Client: A glutamate sits between a proline and a cysteine in a loop at the heart of this site. The target is an archaeal DNA-directed RNA polymerase II subunit RPB9-like zinc ribbon domain-containing protein.

Target: MVTADLRYCPECGGVMVYDRNSKLYTCSSCGISMNMQQIIEYQEKLRSEKERVEREKRKKEEYLEWWLSSKK

Starting antibody Fv: VH: DVQLVESGGGLVQPGGSRKLSCAASGFALSLYSMHWVRQAPEKGLEWVAYITRTGSIIYYADTVKGRFTISRDNPKNTLFLQMTSLRSEDTAMYYCARDGGDYDGPPTGLDVWGAGTTVTVSS VL: DIQLTQSPASLAVSLGQRVTISCRASESVTIRGVSYLQWYQQKPGQPPKLLIYAGSNLHSGVPARFSGSGSGTDFSLNIHPVEEDDIAMYFCQQFFGGSSTFGGGTKLEIK

Backbone model:
């Protein structure tokens, strides 16, 4: 069996099990059900949030480096 | 850098209440599911509660169901455990733990733990 | 709830030997090839530390002398060669079907 394209729940990371009749993915761990578009949209939301957090962290690090270098 | 810090423990009488806090730093709590796990003195680990990234799904161990409430305040990067109707068997070190699974990957277990806060239920 | 039974409850071995710790689940924790079974190390006075996730994946920063194997209901943690730093409690953990449980723990000592 080919398993290269397993999908994981964006809410909890559990394996999503697909039902061809309903066209929904259901998380085997937390039980949430989503269609493919909902999964994609959720993943994009989390990716954007992760990028925002990294950007804010980098800005704080850059400000500290500037401050320390100017204090000599 | 990545850290979880629990607080709010202490001595409490049977039937009393306590609210534990878990402050996250070095990462955004909103990106992770979270757990509470406890350990009685000289005993093993006991899972207590679970809450998903948004809080849309919550699970409790049968031993605490109806008495404990897990919640999260993602803007404040803080997880909570409200405990009521405390009993002597609730005496334990309480840990908060981060579930490390990414939004597009397999489950990765509890990869970050706090140092814990002790709750002692004694008359 | 899925019960996890660890064995042995304790053991003592010489440095350099191989240790195998067993974890048996009352129901399968594997679905579509993914196992919801983790291993943790806990030293006295410290919180647990993740060693192995999803049955056999080594967590970042964990020495390669630790390994996990198994699927379904039967899982093992292997340590080879055992070093002095490995004196600890070891716990398996599952998270499947809306609940989580830990095994009863295994205490590892050096002779």
């Amino acid at each position: 069996m080919v398993t290269a394209d397993l999908r994981y729940c964006p809410e909890c990371g559990g394996v999503m099990v697909y039902d061809r009749n309903s066209k929904l993915y259901t998380c085997s761990s937390c039980g949430i059900s989503m269609n493919m578009q909902q999964i994609i949209e959720y993943q994009e939301k989390l990716r954007s949030e992760k990028e925002r957090v990294e950007r804010e962290k980098r800005k704080k690090e850059e400000y500290l480096e500037w401050w320390l270098s100017s204090k000599k | 850098d990545v850290q979880l810090v629990e607080s709010g423990g202490g001595l409490v009488q049977p039937g009393g209440s306590r609210k534990l806090s878990c402050a996250a730093s070095g990462f955004a709590l909103s990106l992770y599911s979270m757990h509470w796990v406890r350990q009685a003195p000289e005993k093993g680990l006991e899972w207590v509660a679970y809450i998903t990234r948004t809080g849309s799904i919550i699970y409790y161990a049968d031993t605490v169901k109806g008495r404990f409430t897990i919640s999260r305040d993602n803007p404040k990067n803080t997880l909570f455990l409200q405990m009521t109707s405390l009993r002597s068997e609730d005496t334990a070190m309480y840990y908060c733990a981060r579930d490390g699974g990414d939004y597009d990957g397999p489950p990765t277990g509890l990869d970050v733990w706090g140092a814990g806060t002790t709750v002692t239920v004694s008359s | 709830d899925i019960q996890l039974t660890q064995s042995p409850a304790s053991l003592a071995v010489s440095l350099g030997q191989r240790v195998t710790i067993s974890c048996r689940a009352s129901e399968s924790v594997t679905i579509r090839g993914v196992s919801y079974l983790q291993w943790y190390q806990q030293k006295p006075g410290q919180p647990p530390k993740l060693l192995i996730y999803a049955g056999s994946n080594l967590h970042s920063g964990v020495p390669a002398r630790f390994s996990g194997s198994g699927s379904g209901t039967d899982f093992s943690l292997n340590i080879h060669p055992v070093e002095e730093d490995d004196i600890a409690m070891y716990f398996c953990q599952q998270f499947f079907g809306g609940s989580s449980t830990f095994g009863g723990g295994t205490k590892l000592e050096i002779k």

Consultant: That is Glu11. The site also takes in a loop around Cys30 and a helix carrying Lys45, Glu49 and Lys50. H: and L: mark the binder's heavy and light chains, target residues have no prefix, and numbering is sequential along each chain. The structures are modeled, so every binding effect is a prediction, not a measurement. We compare each mutant with the incumbent, the best design so far.

Client: What is the expected binding outcome of H:R53S + H:Y59A + L:F96Y?

Consultant: Probably diminished binding. In CDR-H2, H:Arg53 hydrogen-bonds to the backbone of Pro10 and Glu11, and H:Tyr59 to that of Cys30. Serine and alanine presumably cannot reach that far. L:Phe96 only grazes Ser28. The mutant has no reliable pose, so its new contacts are unknown.

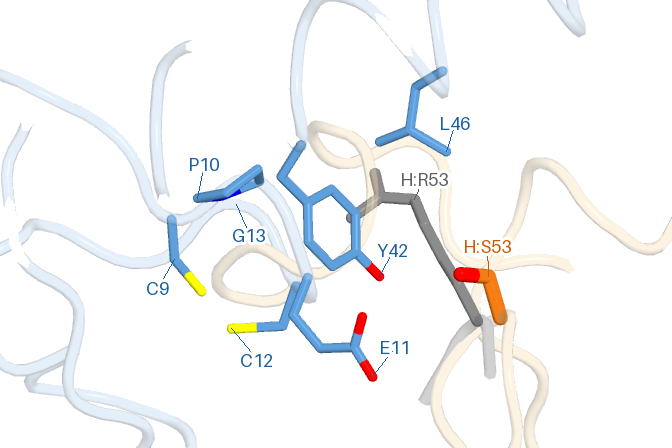
H:R53S overlaid on the earlier pose near Pro10, Glu11 and Leu46, with the old side chain gray, the new one orange and target residues blue. Throughout, dashed lines are the polar contacts of just the one model drawn; the text goes by what most predictions agree on, which may be fewer bonds.

Client: I'm deciding whether to order H:T52N + L:V34F + L:Y36F. Does it bind better or worse than the incumbent?

Consultant: Worse; predicted binding drops. H:Thr52 hydrogen-bonds to Glu11, while in CDR-L1, L:Val34 rests against Val15 and L:Tyr36 bonds to Ser28 and the Val15 backbone. Losing the tyrosine hydroxyl or crowding Val15 could hurt, but the model cannot place this mutant dependably.

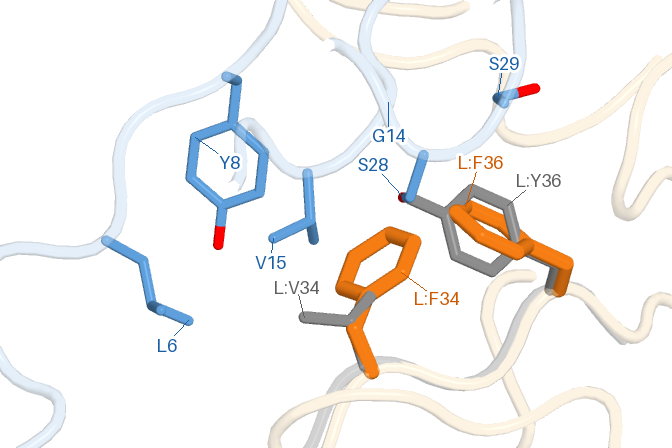
L:Y36F and L:V34F overlaid on the earlier pose near Gly14, Val15 and Ser28.

Client: Does H:Y50V + H:Y59M + L:F96E make a better or a worse binder?

Consultant: A worse one, by prediction. H:Tyr50 and L:Phe96 merely brush Cys12 and Ser28, respectively, but methionine cannot reproduce the H:Tyr59 hydroxyl bond to Cys30. Removing these aromatic rings might also loosen the binding surface, though the pose is too uncertain to tell.

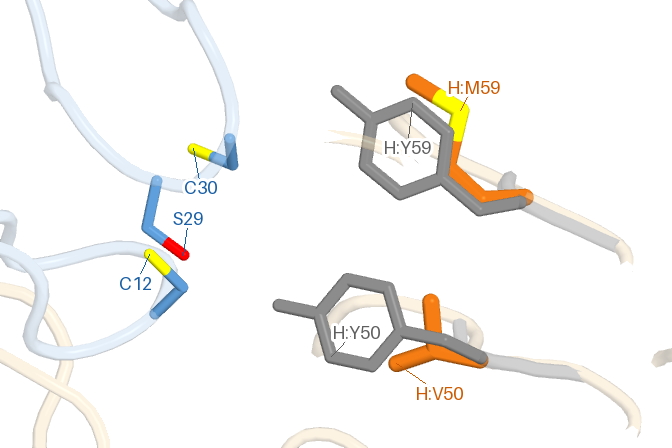
H:Y59M and H:Y50V overlaid on the earlier pose near Cys12, Ser29 and Cys30.

Client: Does H:R53H + L:G98E cost us anything in binding?

Consultant: Yes, a loss is predicted. Histidine lacks arginine's reach toward Pro10 and Glu11. L:Gly98 in CDR-L3 bonds backbone to backbone with Ser29, a close approach that glutamate might disturb. Without a trustworthy pose, both explanations are tentative.

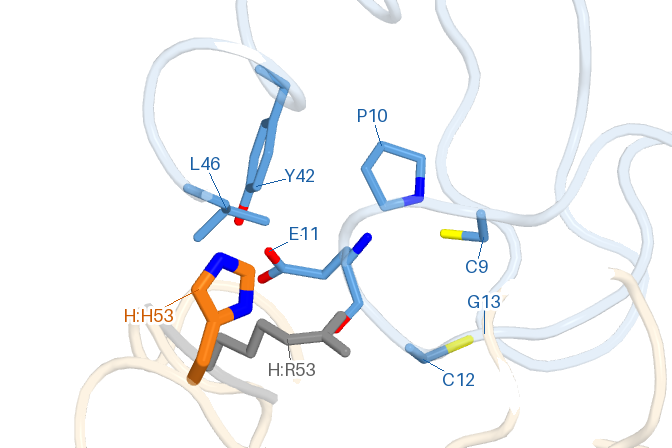
H:R53H overlaid on the earlier pose near Pro10, Glu11 and Leu46.

Client: Does H:R53D + H:Y103F + L:F95S weaken or strengthen the association?

Consultant: It is expected to weaken it. Aspartate would put negative charge beside Glu11. H:Tyr103 in CDR-H3 lies against Pro10, Gln43, Leu46 and Arg47, and phenylalanine keeps its ring; L:Phe95 just skims Ser29. No clear pose emerges, but every replacement of H:Arg53 so far belongs to a losing mutant.

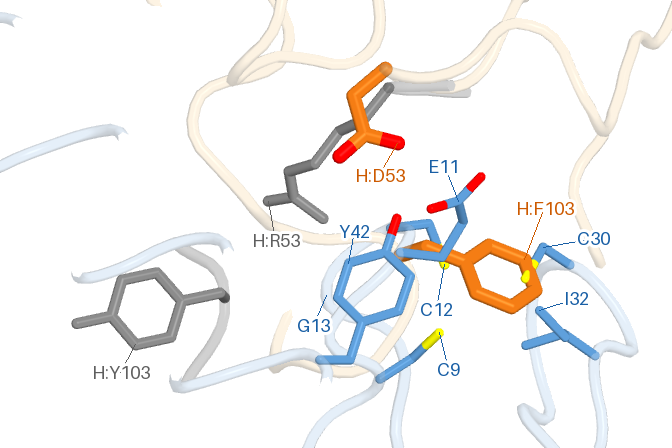
H:Y103F and H:R53D overlaid on the earlier pose near Glu11, Cys12 and Tyr42.

Client: What should I expect from H:T54D + H:D99Y + L:F96Y?

Consultant: Probably much improved binding, making this the incumbent. Position H:54 trades a hydrogen bond to Glu11 for a salt bridge with Lys45. H:Asp99 had no lasting contact, whereas tyrosine leans on Cys12 and bonds to its backbone. L:Tyr96 settles against Ser28. H:Thr52 and H:Ser56 lose their bonds to Glu11, so those look dispensable. The charge pairing and added aromatic contact are plausible causes, but no substitution is isolated.

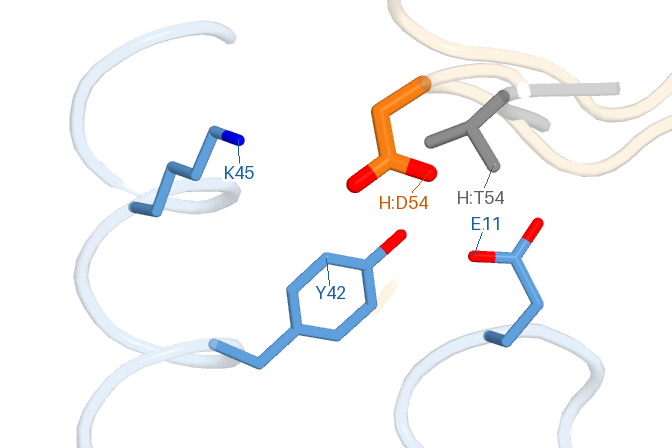
H:T54D with Glu11, Tyr42 and Lys45.

Client: Would H:S30T + H:S33M + H:P107N bind better or worse?

Consultant: Better; predicted binding improves, and we carry all three forward. In CDR-H1, H:Thr30 keeps serine's hydrogen bond to Glu49 and adds close contact. H:Ser33 hardly reached Glu11, while the longer methionine lies against both Glu11 and Cys30, perhaps filling space between the loops. H:Asn107 touches Gly13 less than proline did. Nearby, H:Tyr50 gains a bond to the Cys30 backbone.

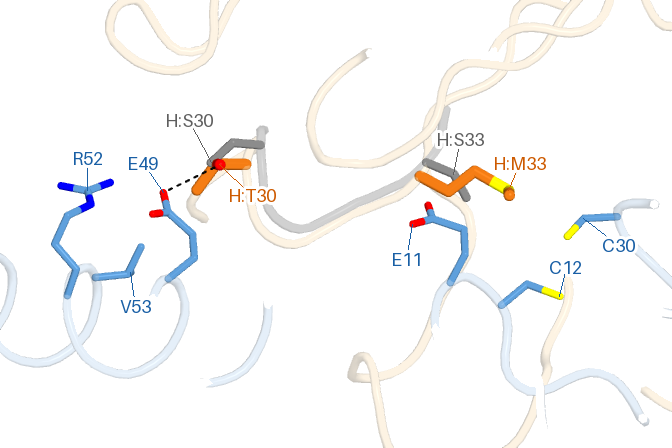
H:S30T and H:S33M with Glu11, Cys30 and Glu49.

Client: Could you assess H:M33D + H:D104N + L:Y36T?

Consultant: A far worse binder, computationally, with no dependable pose. Aspartate replaces methionine's nonpolar contact with a charge that may repel Glu11. Threonine is probably too short to cover Gly14, Ser28 and Ser29 or bond to Val15 as L:Tyr36 does. H:Asp104 was only marginally touching Lys50.

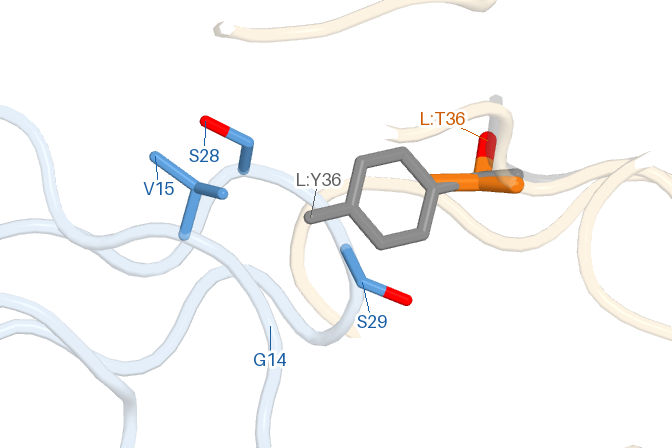
L:Y36T overlaid on the earlier pose near Gly14, Val15, Ser28 and Ser29.

Client: Is there a binding cost to H:Y50M + L:R32K + L:Y36W?

Consultant: Yes, a large predicted one. H:Met50 loses tyrosine's bond to the Cys30 backbone and most of its contact. L:Lys32 touches Leu6 and Val15 but drops arginine's bond to the Met16 backbone. L:Trp36 contacts Tyr8, Gly14 and Val15 without the Val15 hydrogen bond. Nonpolar contact seems a poor exchange for these backbone bonds.

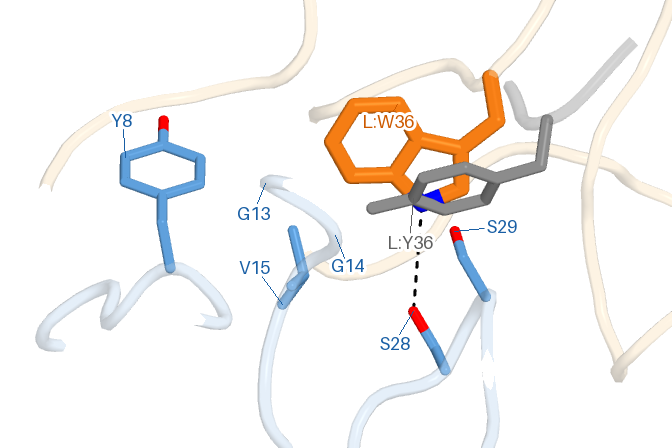
L:Y36W with Tyr8, Gly14 and Val15.

Client: Does L:I31M + L:Y36W + L:G98L weaken or strengthen the complex?

Consultant: It weakens it greatly in the prediction. L:Ile31 has only light contact to lose, but tryptophan again removes the L:Tyr36 hydroxyl, and leucine adds bulk where L:Gly98 meets Ser29. The pose is unreliable, so I can only suspect those changes.

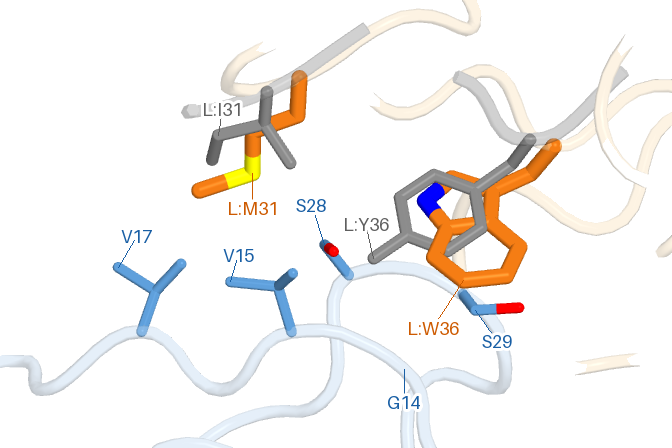
L:Y36W and L:I31M near Gly14, Val15, Val17 and Ser28.

Client: What is the likely outcome of H:D54T + H:I57R + H:D102G?

Consultant: Probably greatly diminished binding. H:Thr54 regains its bond to Glu11 but gives up the Lys45 salt bridge. H:Arg57 keeps isoleucine's contact with Ile32 and adds Cys30 and a bond to the Gly31 backbone. Position H:102 is marginal before and after. H:Thr30 also loses its bond to Glu49, so I infer that holding the helix matters more than extra bonds to the loops.

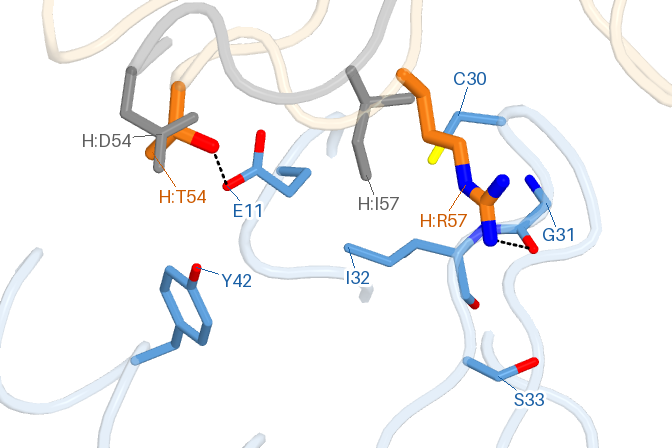
H:I57R and H:D54T near Glu11, Cys30, Gly31 and Ile32, with the old binder overlaid on the new pose.

Client: If I order H:T52W + L:Y36R + L:G98R, do I get better or worse binding?

Consultant: Far worse, the model predicts. H:Trp52 spreads beyond threonine's Glu11 contact to Cys30, Ile32, Met34 and Tyr42. L:Arg36 bonds to Ser29 and the Cys12 backbone instead of Val15. L:Arg98 keeps the Ser29 backbone bond and adds contact with Cys30 and Gly31. However, H:Met33 and H:Tyr50 both let go of Cys30, suggesting that the added bulk displaces better-fitting contacts.

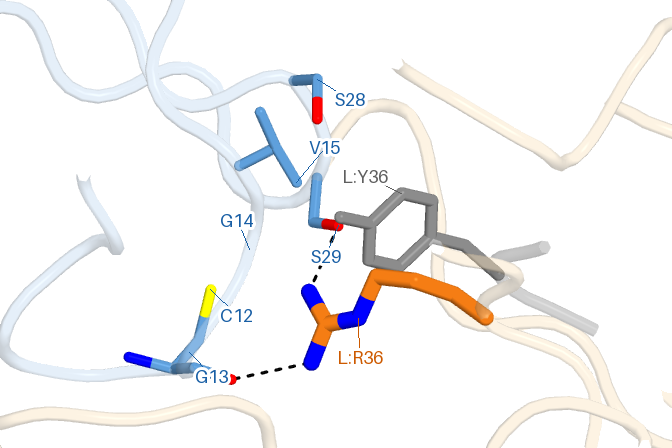
L:Y36R with Cys12, Gly14, Val15 and Ser29.

Client: Is H:T30S + L:I31E a better or a worse binder?

Consultant: A better one in the prediction, and it becomes the incumbent. H:Ser30 engages Glu49 just as threonine did. L:Glu31 lies against Val17 and Ser28, which isoleucine only grazed, while L:Arg32 swaps its Met16 bond for contact with Val17. The glutamate forms no salt bridge with the target, so closer fit may be the reason.

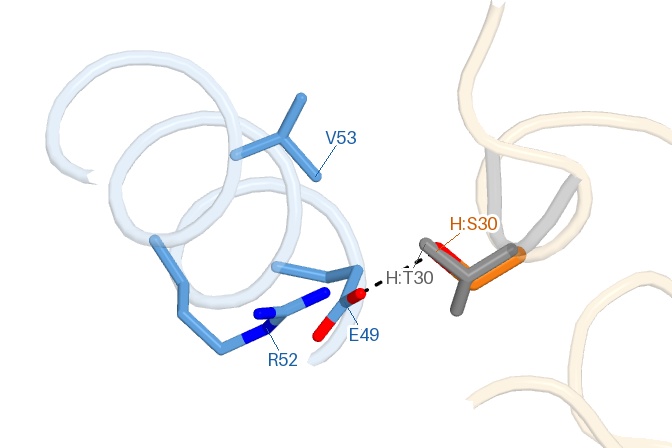
H:T30S with Glu49, Arg52 and Val53.

Client: Does H:S30T + H:Y103D + L:R32L cost us anything?

Consultant: No cost is predicted; binding holds and the incumbent stays. H:Thr30 preserves the Glu49 bond. H:Asp103 loses tyrosine's contact with Lys50, and L:Leu32 keeps Val15 but not Val17. Those contacts may be peripheral, or offset by H:Tyr99 regaining its bond to the Cys12 backbone.

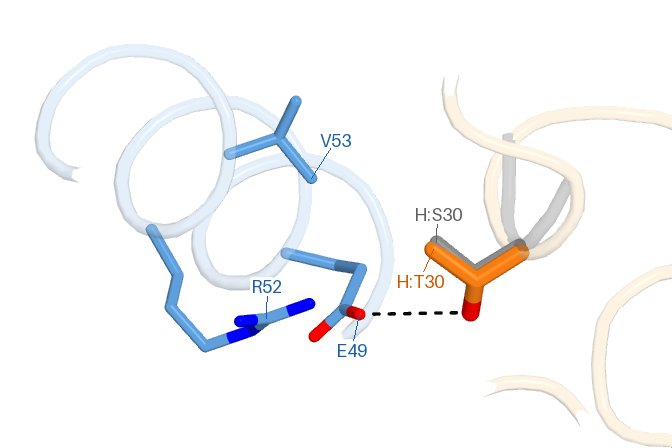
H:S30T with Glu49, Arg52 and Val53.

Client: Does H:S30T + H:I57N weaken or strengthen the association?

Consultant: Neither, as modeled, so we keep the incumbent. H:Thr30 still bonds to Glu49, and H:Asn57 touches Ile32 as isoleucine did. Serine and threonine look interchangeable at H:30, which points indirectly to L:I31E for the earlier gain.

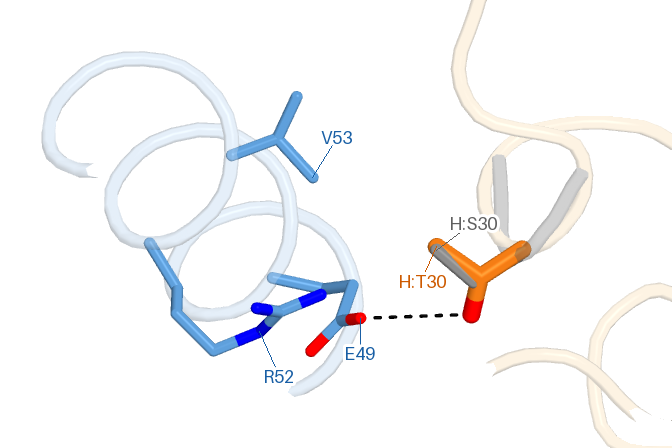
H:S30T beside Glu49, Arg52 and Val53.

Client: What outcome do you expect for H:Y59D + L:E31Y + L:F95L?

Consultant: Probably much weaker binding. H:Tyr59 now bonds to the Gly31 backbone, whereas aspartate makes no lasting contact. L:Leu95 keeps its backbone bond to Ser29 but loses the ring's fit against Ser29 and Cys30. L:Tyr31 adds contact with Val15. H:Met33 also comes away from Glu11 and Cys30, so aromatic support around the Cys30 loop may matter more than that addition.

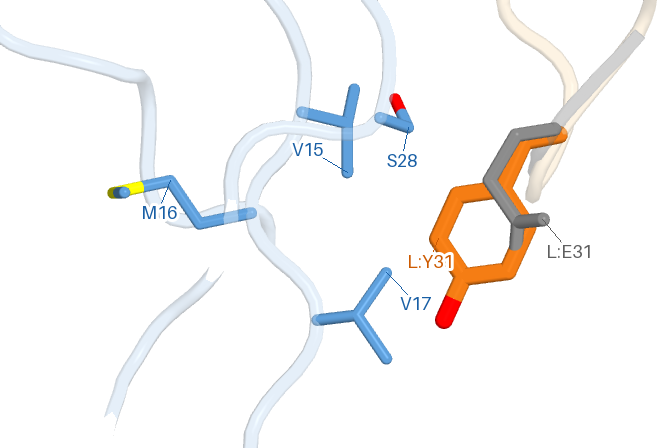
L:E31Y with Val15, Val17 and Ser28.

Client: Which design comes out best?

Consultant: The incumbent carrying H:S33M + H:T54D + H:D99Y + H:P107N + L:I31E + L:F96Y. It has a confidently modeled interface and is predicted to bind far better than the start.

Its sequence: VH: DVQLVESGGGLVQPGGSRKLSCAASGFALSLYMMHWVRQAPEKGLEWVAYITRDGSIIYYADTVKGRFTISRDNPKNTLFLQMTSLRSEDTAMYYCARYGGDYDGPNTGLDVWGAGTTVTVSS VL: DIQLTQSPASLAVSLGQRVTISCRASESVTERGVSYLQWYQQKPGQPPKLLIYAGSNLHSGVPARFSGSGSGTDFSLNIHPVEEDDIAMYFCQQFYGGSSTFGGGTKLEIK

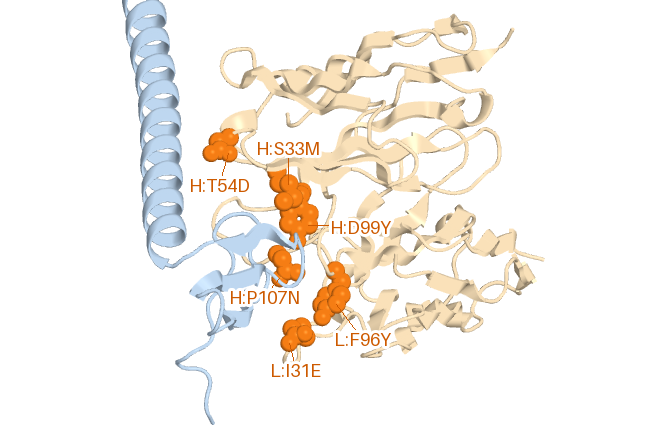
The whole final complex, with the target pale blue, the binder pale orange and side chains that differ from the start as orange spheres.

Client: So what does this target want from a binder?

Consultant: The predictions favor gripping both loops and the helix together, although the combined substitutions leave individual roles inferred. Around Glu11 and Cys12, they favor the long hydrogen-bond donor H:Arg53, flexible nonpolar H:Met33 and aromatic H:Tyr99. On the helix, they favor an aspartate at H:54 for Lys45, a small hydroxyl side chain at H:30 for Glu49, and nonpolar H:Leu31 against Val53.

Exposed target backbone suits tyrosines: H:Tyr50 at Cys30, H:Tyr59 at Gly31 and L:Tyr36 at Val15. Near Ser28 and Ser29, the models favor rings at L:95 and L:96, glutamate at L:31, and glycine at L:98 for a close backbone pairing. H:57, H:103 and L:32 appear more tolerant.

The predictions disfavor acids at H:33 or H:53 beside Glu11, added bulk at H:52 or L:98, and replacing those backbone-binding tyrosines, even when the replacement touches more of the target.